Reshaping a minibinder's interface with ScpB

An arginine in a loop near the target's N-terminus stood out at this site, held by both backbone hydrogen bonds and a salt bridge from the binder. The target was the SMC-Scp complex subunit ScpB from Gemmatimonadota, and the binder was a helical protein of 93 residues. All structures and effects on binding here were computed, so they are plausible guesses and not measurements.

Target sequence: MAARPHRLSAASLETLAIIAYRQPIGRAEIEEIRGVNVGGVLKSLHERGLIDVVGRGEGLGRPLLYGTTPLFLEQFALRHLEELPRADELAVALRAEPRPL

Starting binder: MSPEEEVRRILEKMAEAEDFDELIELAEEALDVVDKRFPDKIRRPLAVFAFILAITEAIKDLLEEEPPSEEVERKLEKLIEIIERLKELARRR

Predicted structure:
């Protein structure tokens, strides 16, 4: 099999998208949106360096709040959370030879 | 199958895509699902963002396996066009 295990699962991608879009966000709200337990997914995303704890909530228990990291922006070629990869950024990443932006 | 289950199905296939042709086919399925199955202006951007993350990660992975060529560049341009279309759908009213 040529496939590499370093690509994120669908569960991880869905969770990561939620965090990127809604951060700062706690586990309970992520689980409410996903409809399933996300403990393992959060641990995996944290281990990959794509999310981190960015604060604590105001509610009972002061739940951890998550957000994306600078590595997340780098890995997905994003300048801002609302900015999708630009064609010139992906084209540059593809080639050995540079192209004008 | 619910729209959310369809999104997950496509994301799982994207995680396993082994070449650019397969990824393009999946990205086109993602466009169709987003366009036809997600009228909700809150959930549609989440689905789009998840697809774009999956497509971007798959592109980077596939580029490590395939040397640059005119054919690879054409396929990448196609994927970028699909990403732009997904972005437009995320912004629909």
């Amino acid at each position: 099999m040529a496939a590499r295990p370093h690509r994120l699962s669908a569960a991880s991608l869905e969770t990561l998208a939620i965090i990127a879009y809604r951060q700062p966000i706690g586990r309970a709200e992520i689980e409410e949106i996903r409809g399933v337990n996300v403990g393992g997914v959060l641990k995996s995303l944290h281990e990959r360096g794509l999310i981190d704890v960015v604060g604590r909530g105001e509610g009972l228990g002061r739940p951890l709040l998550y957000g994306t990291t600078p590595l997340f922006l780098e890995q997905f070629a994003l300048r801002h959370l609302e900015e999708l990869p630009r064609a010139d950024e992906l084209a540059v990443a593809l080639r050995a030879e540079p192209r004008p932006l | 199958m619910s729209p959310e289950e369809e999104v997950r199905r496509i994301l799982e296939k994207m995680a396993e895509a082994e070449d650019f042709d397969e990824l393009i086919e999946l990205a086109e399925e993602a466009l169709d699902v987003v366009d036809k199955r997600f009228p909700d202006k809150i959930r549609r951007p989440l689905a789009v963002f998840a697809f774009i993350l999956a497509i971007t990660e798959a592109i980077k992975d596939l580029l490590e396996e395939e040397p640059p060529s005119e054919e690879v560049e054409r396929k990448l341009e196609k994927l970028i066009e699909i990403i732009e279309r997904l972005k437009e759908l995320a912004r629909r009213r």

That arginine, target R7, met the backbone of binder M14, A15 and A17 and paired with binder D61. The binder's first helix lay against target A10 and E14, while its third covered a hydrophobic surface including target A17, I18, Y21 and F76. Each trial made one or two swaps in the working design, the best binder so far.

Trial 1. With F49I, the binder was predicted to bind better. In helix 3, the phenylalanine had touched target A17, A20, L78 and L84; isoleucine kept A17 and traded the rest for Y21. A compact, branched side chain probably fitted better beside that tyrosine ring. The swap entered the working design.

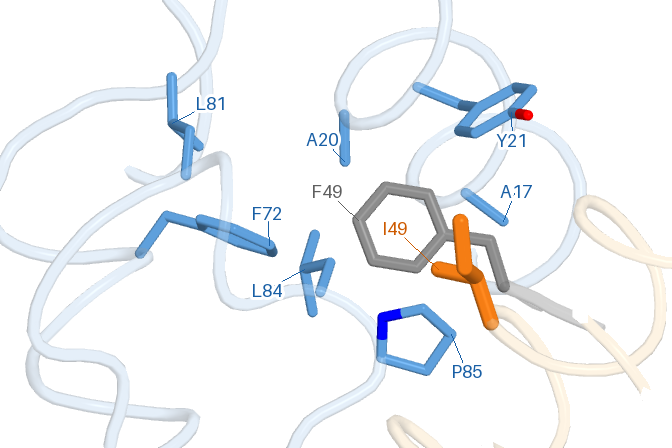
F49I, with the old side chain in gray, the new one in orange and target residues, including A17, Y21 and L84, in blue. The close-ups each come from a single predicted structure, whose polar contacts are dashed; the text follows the consensus of the predictions, so the two can differ.

Trial 2. R8M weakened the modelled interaction and was dropped. Methionine, in helix 1, rested against target A10 and E14 but could not replace the arginine's salt bridge to E14. That charge pair apparently outweighed any repulsion between the arginine and nearby target R34.

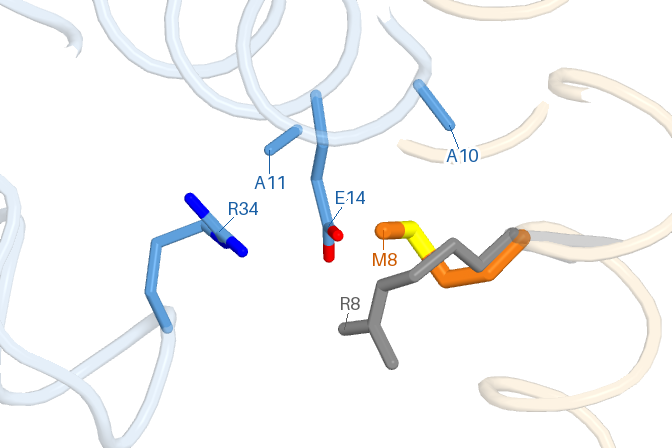
R8M beside target A10, E14 and R34.

Trial 3. L46S+I49L was predicted to bind far worse, and the binder shifted. Binder L46 had covered target I18 and Y21, whereas serine only grazed A17 and Y21. Leucine at 49 kept the isoleucine's partners and added target L84. Lost hydrophobic bulk at 46 was the likelier cause, although neither swap was tested alone.

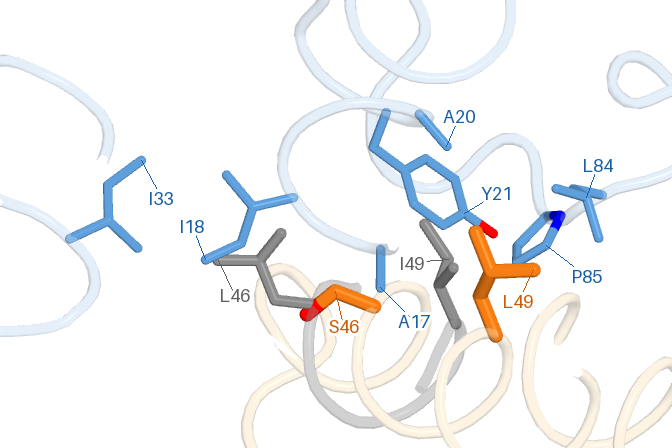
L46S+I49L with target A17, I18, Y21 and L84.

Trial 4. E64T left predicted binding about the same. Neither side chain at this helix 3 position held a lasting contact with the target. The binder moved and its I49 reached target P85, without clear benefit, so the working design kept E64.

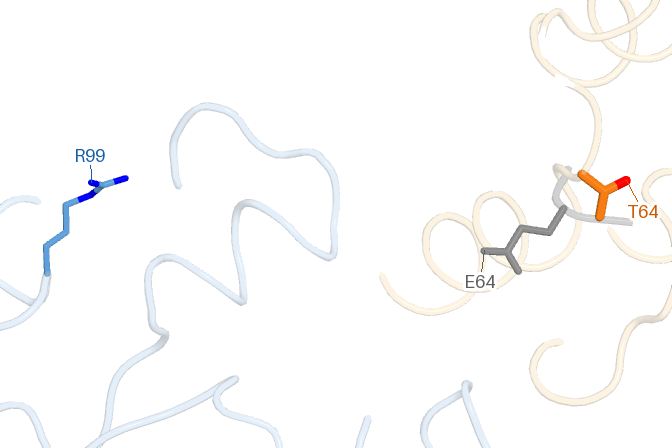
E64T with target R99.

Trial 5. After E16Y, the modelled interaction was essentially unchanged in strength. Glutamate and tyrosine alike only brushed target R7 from the end of helix 1. Despite a shift in the binder's position, the ring found no close partner and was not kept.

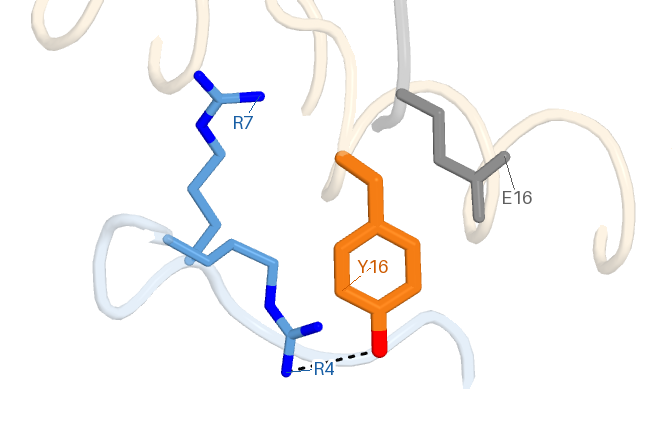
E16Y near target R4 and R7.

Trial 6. I49V made the modelled interaction weaker. Valine, one carbon smaller, still touched target A17 but exchanged Y21 for P85 as the binder shifted. Since phenylalanine had also lacked the Y21 contact, reaching that ring may explain the advantage of isoleucine, which stayed.

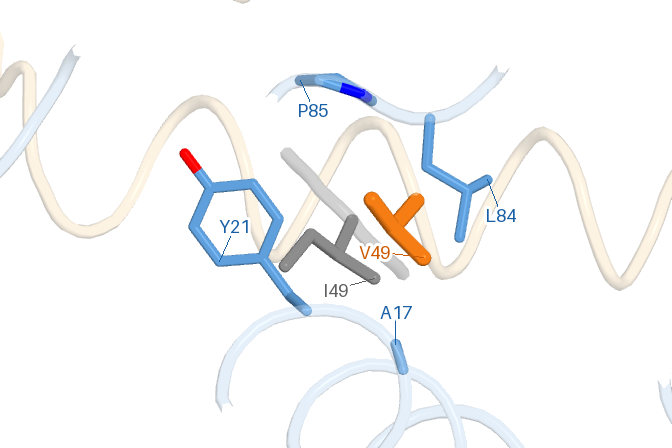
I49V among target A17, Y21, L84 and P85.

Trial 7. The binder carrying L11F+L63H was predicted to bind far worse. In helix 1, phenylalanine kept the leucine's contacts with target A10 and E14 and added L13, while binder position 63 made no stable contact either way. The contacts alone did not explain the loss. The binder shifted, perhaps crowded by the ring, though histidine might also have disturbed its fold.

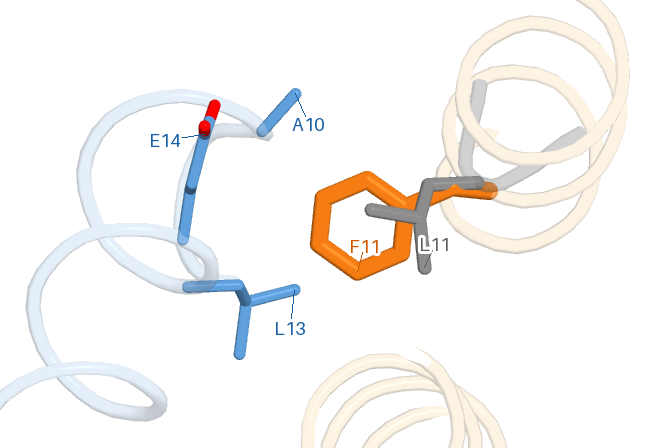
L11F against target A10, L13 and E14.

Trial 8. P45T+A58L strengthened the modelled interaction. Threonine kept the proline's contact with target Y21 and added P85; farther along helix 3, leucine lay against target R7, which alanine had scarcely reached. As the binder resettled, its I49 gained target L84 and P85, its L11 left target E14, and its D61 fitted less closely against R7. Better packing at either site could have supplied the gain, and both swaps joined the working design.

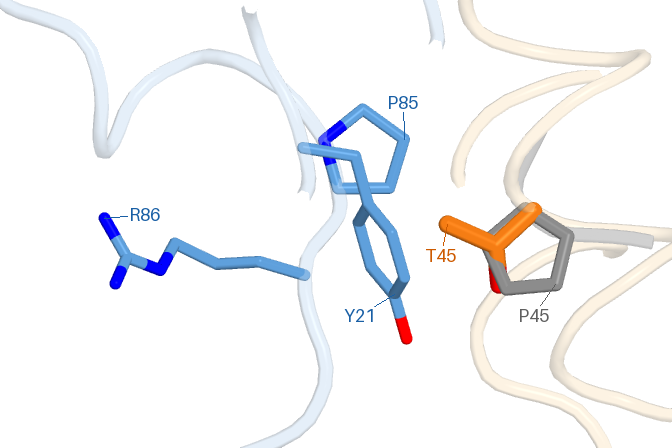
P45T with target Y21, P85 and R86, the old binder overlaid on the new pose.

Trial 9. E65K made little difference to predicted binding and was not retained. The glutamate, late in helix 3, had formed a salt bridge with target R4; lysine instead sat near the similarly positive target R7. Binder D61 gained a hydrogen bond and packing with target H6, which may have compensated, or the bridge may have been worth little.

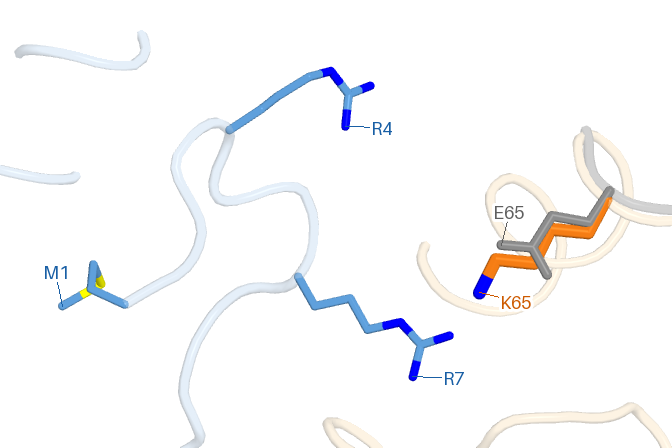
E65K near target M1, R4 and R7.

Trial 10. With A54Q+K87A, the modelled interaction became much weaker. Glutamine in helix 3 pressed against target L13, which alanine had only skimmed, and removing the helix 4 lysine cost a hydrogen bond to the backbone of target E83. The binder shifted, and its T45, I49 and A90 all lost target P85. Crowding, the missing bond or both could have been responsible.

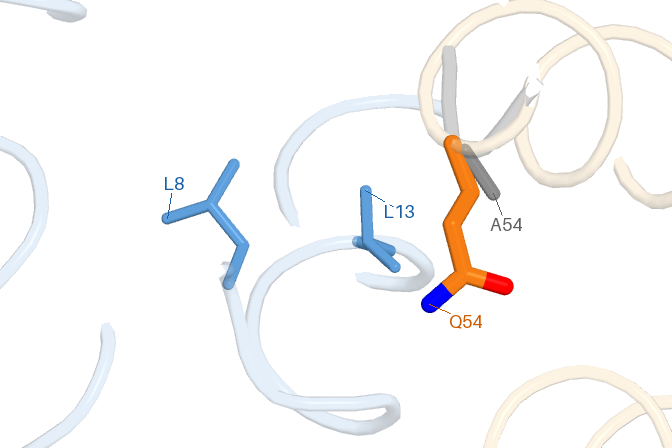
A54Q with target L8 and L13, the old binder overlaid on the new pose.

Trial 11. L11K was predicted to bind far worse. Lysine preserved the leucine's contacts with target A10 and L13 and even formed a salt bridge to E14. Placing a charge against this nonpolar patch probably cost more than the bridge repaid.

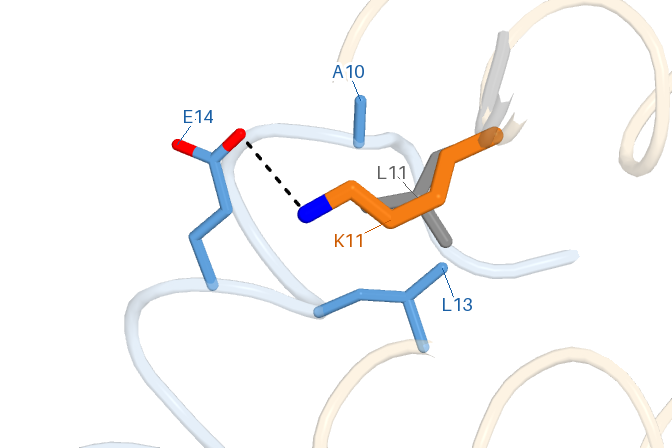
L11K against target A10, L13 and E14.

Trial 12. D40Y produced no clear change in predicted binding. This binder loop position had no persistent partner on the target as aspartate or tyrosine, so the added aromatic surface apparently went unused.

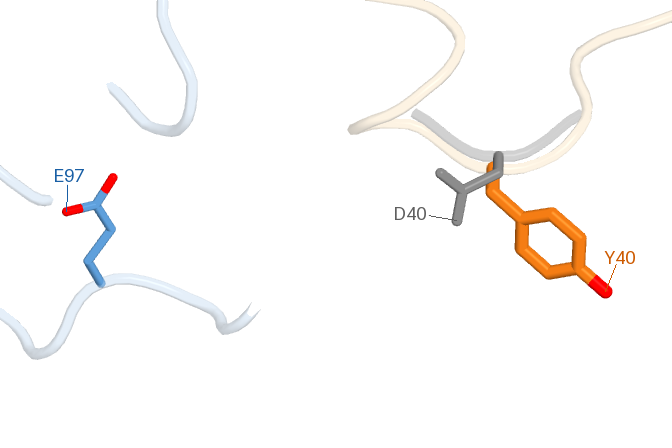
D40Y with target E97.

Trial 13. With D40G, the binder was predicted to bind about as well as before. Glycine likewise made no stable contact, and a new contact between binder A54 and target L13 brought no evident gain. The working design kept D40.

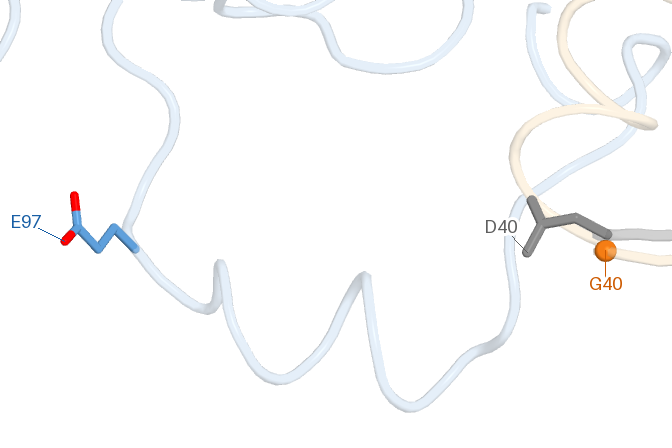
D40G with target E97.

Trial 14. T45F greatly weakened the modelled interaction. Threonine had nestled against target Y21 and P85, but phenylalanine lay against E89 and L90 instead, and binder I49 lost target L84. The ring seemed too large for a site that had accommodated proline and threonine.

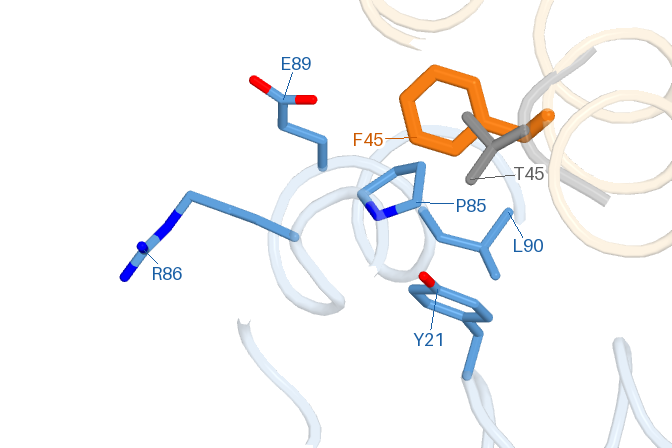
T45F among target Y21, P85, E89 and L90.

Trial 15. Predicted binding was far worse with L46G+E57Q. In helix 3, glutamine preserved the glutamate's contacts with target R7 and L8, including the hydrogen bond to the L8 backbone. Glycine gave up target I18 and Y21 and may also have loosened the helix. As in trial 3, this pointed to the loss of binder L46 without isolating it.

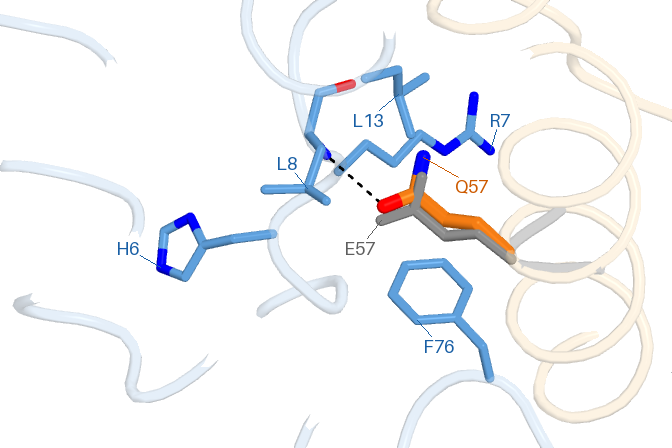
E57Q with target R7, L8 and F76, the old binder overlaid on the new pose.

Trial 16. L11F+E57R left the modelled interaction much weaker. Phenylalanine touched target A10 and L13, as leucine had. Arginine abandoned target R7 and L8 to lie against F76 and hydrogen-bond with Q75, while binder K60 lost its own bond to that glutamine's backbone. Releasing the target loop was a plausible cost, but L11F, also present in trial 7, could have contributed.

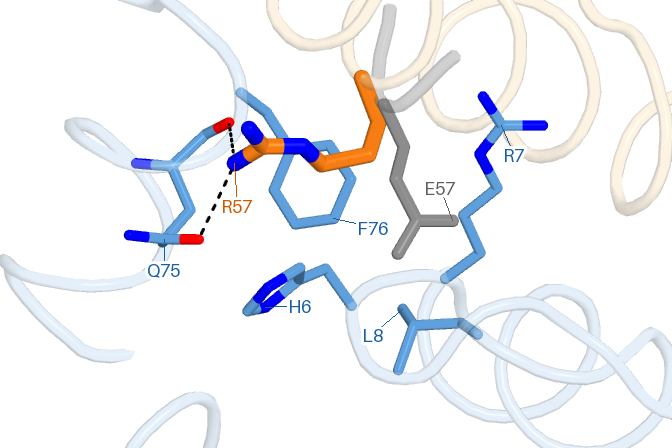
E57R among target R7, L8, Q75 and F76.

Trial 17. E16K+E18W left predicted binding roughly level, and neither swap was kept. Binder position 16 still only grazed target R7, and tryptophan in the following loop lost the glutamate's faint contact with target R4. Binder L53 also slipped off target A17. Both swapped positions seemed too peripheral to matter much.

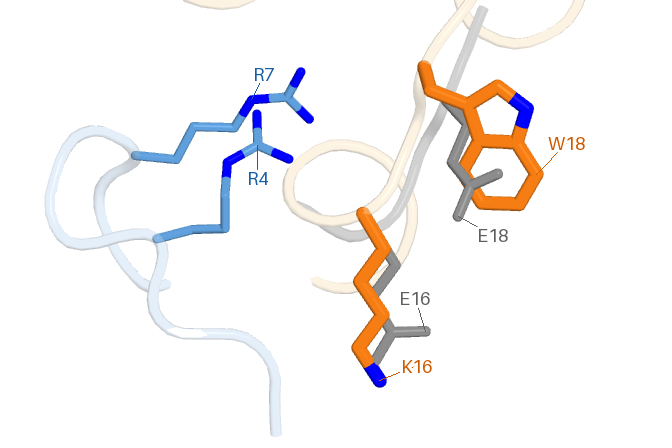
E16K+E18W near target R4 and R7.

The best design was the one from trial 8, carrying P45T+F49I+A58L. It was predicted to bind far better than the starting binder, with a confidently modelled interface.

Final binder: MSPEEEVRRILEKMAEAEDFDELIELAEEALDVVDKRFPDKIRRTLAVIAFILAITELIKDLLEEEPPSEEVERKLEKLIEIIERLKELARRR

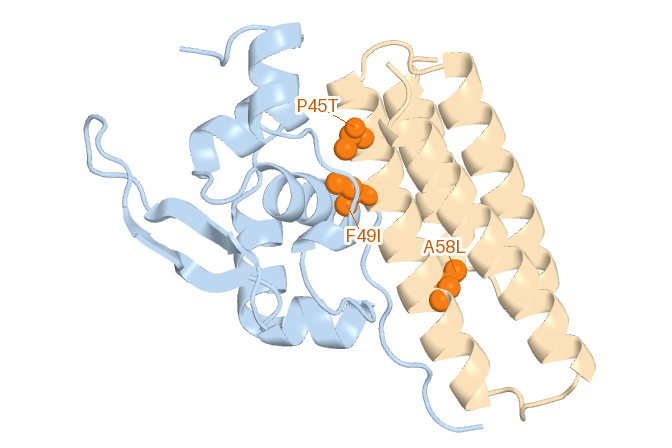
The final complex, with the target in pale blue, the binder in pale orange and the P45T+F49I+A58L side chains as orange spheres.

Against this target, the predictions favored a third helix with closely fitted side chains: a small residue such as threonine at 45, leucine at 46 and isoleucine at 49 around target Y21, with binder L53 and T56 covering target F76. At the target's R7 and L8, the favored design combined backbone hydrogen bonds with binder E57, L58 and D61, although L58 and T45 were only introduced together. In helix 1, the predictions preferred arginine at 8 to pair with target E14, and leucine at 11 against target A10 and L13.

They disfavored methionine at binder position 8, lysine at 11, phenylalanine at 45, and phenylalanine or valine at 49. Paired swaps also cautioned, less directly, against shrinking L46, enlarging A54, removing K87, or placing phenylalanine at 11 or arginine at 57. The swaps tried at binder positions 16, 18, 40, 64 and 65 offered no predicted gain.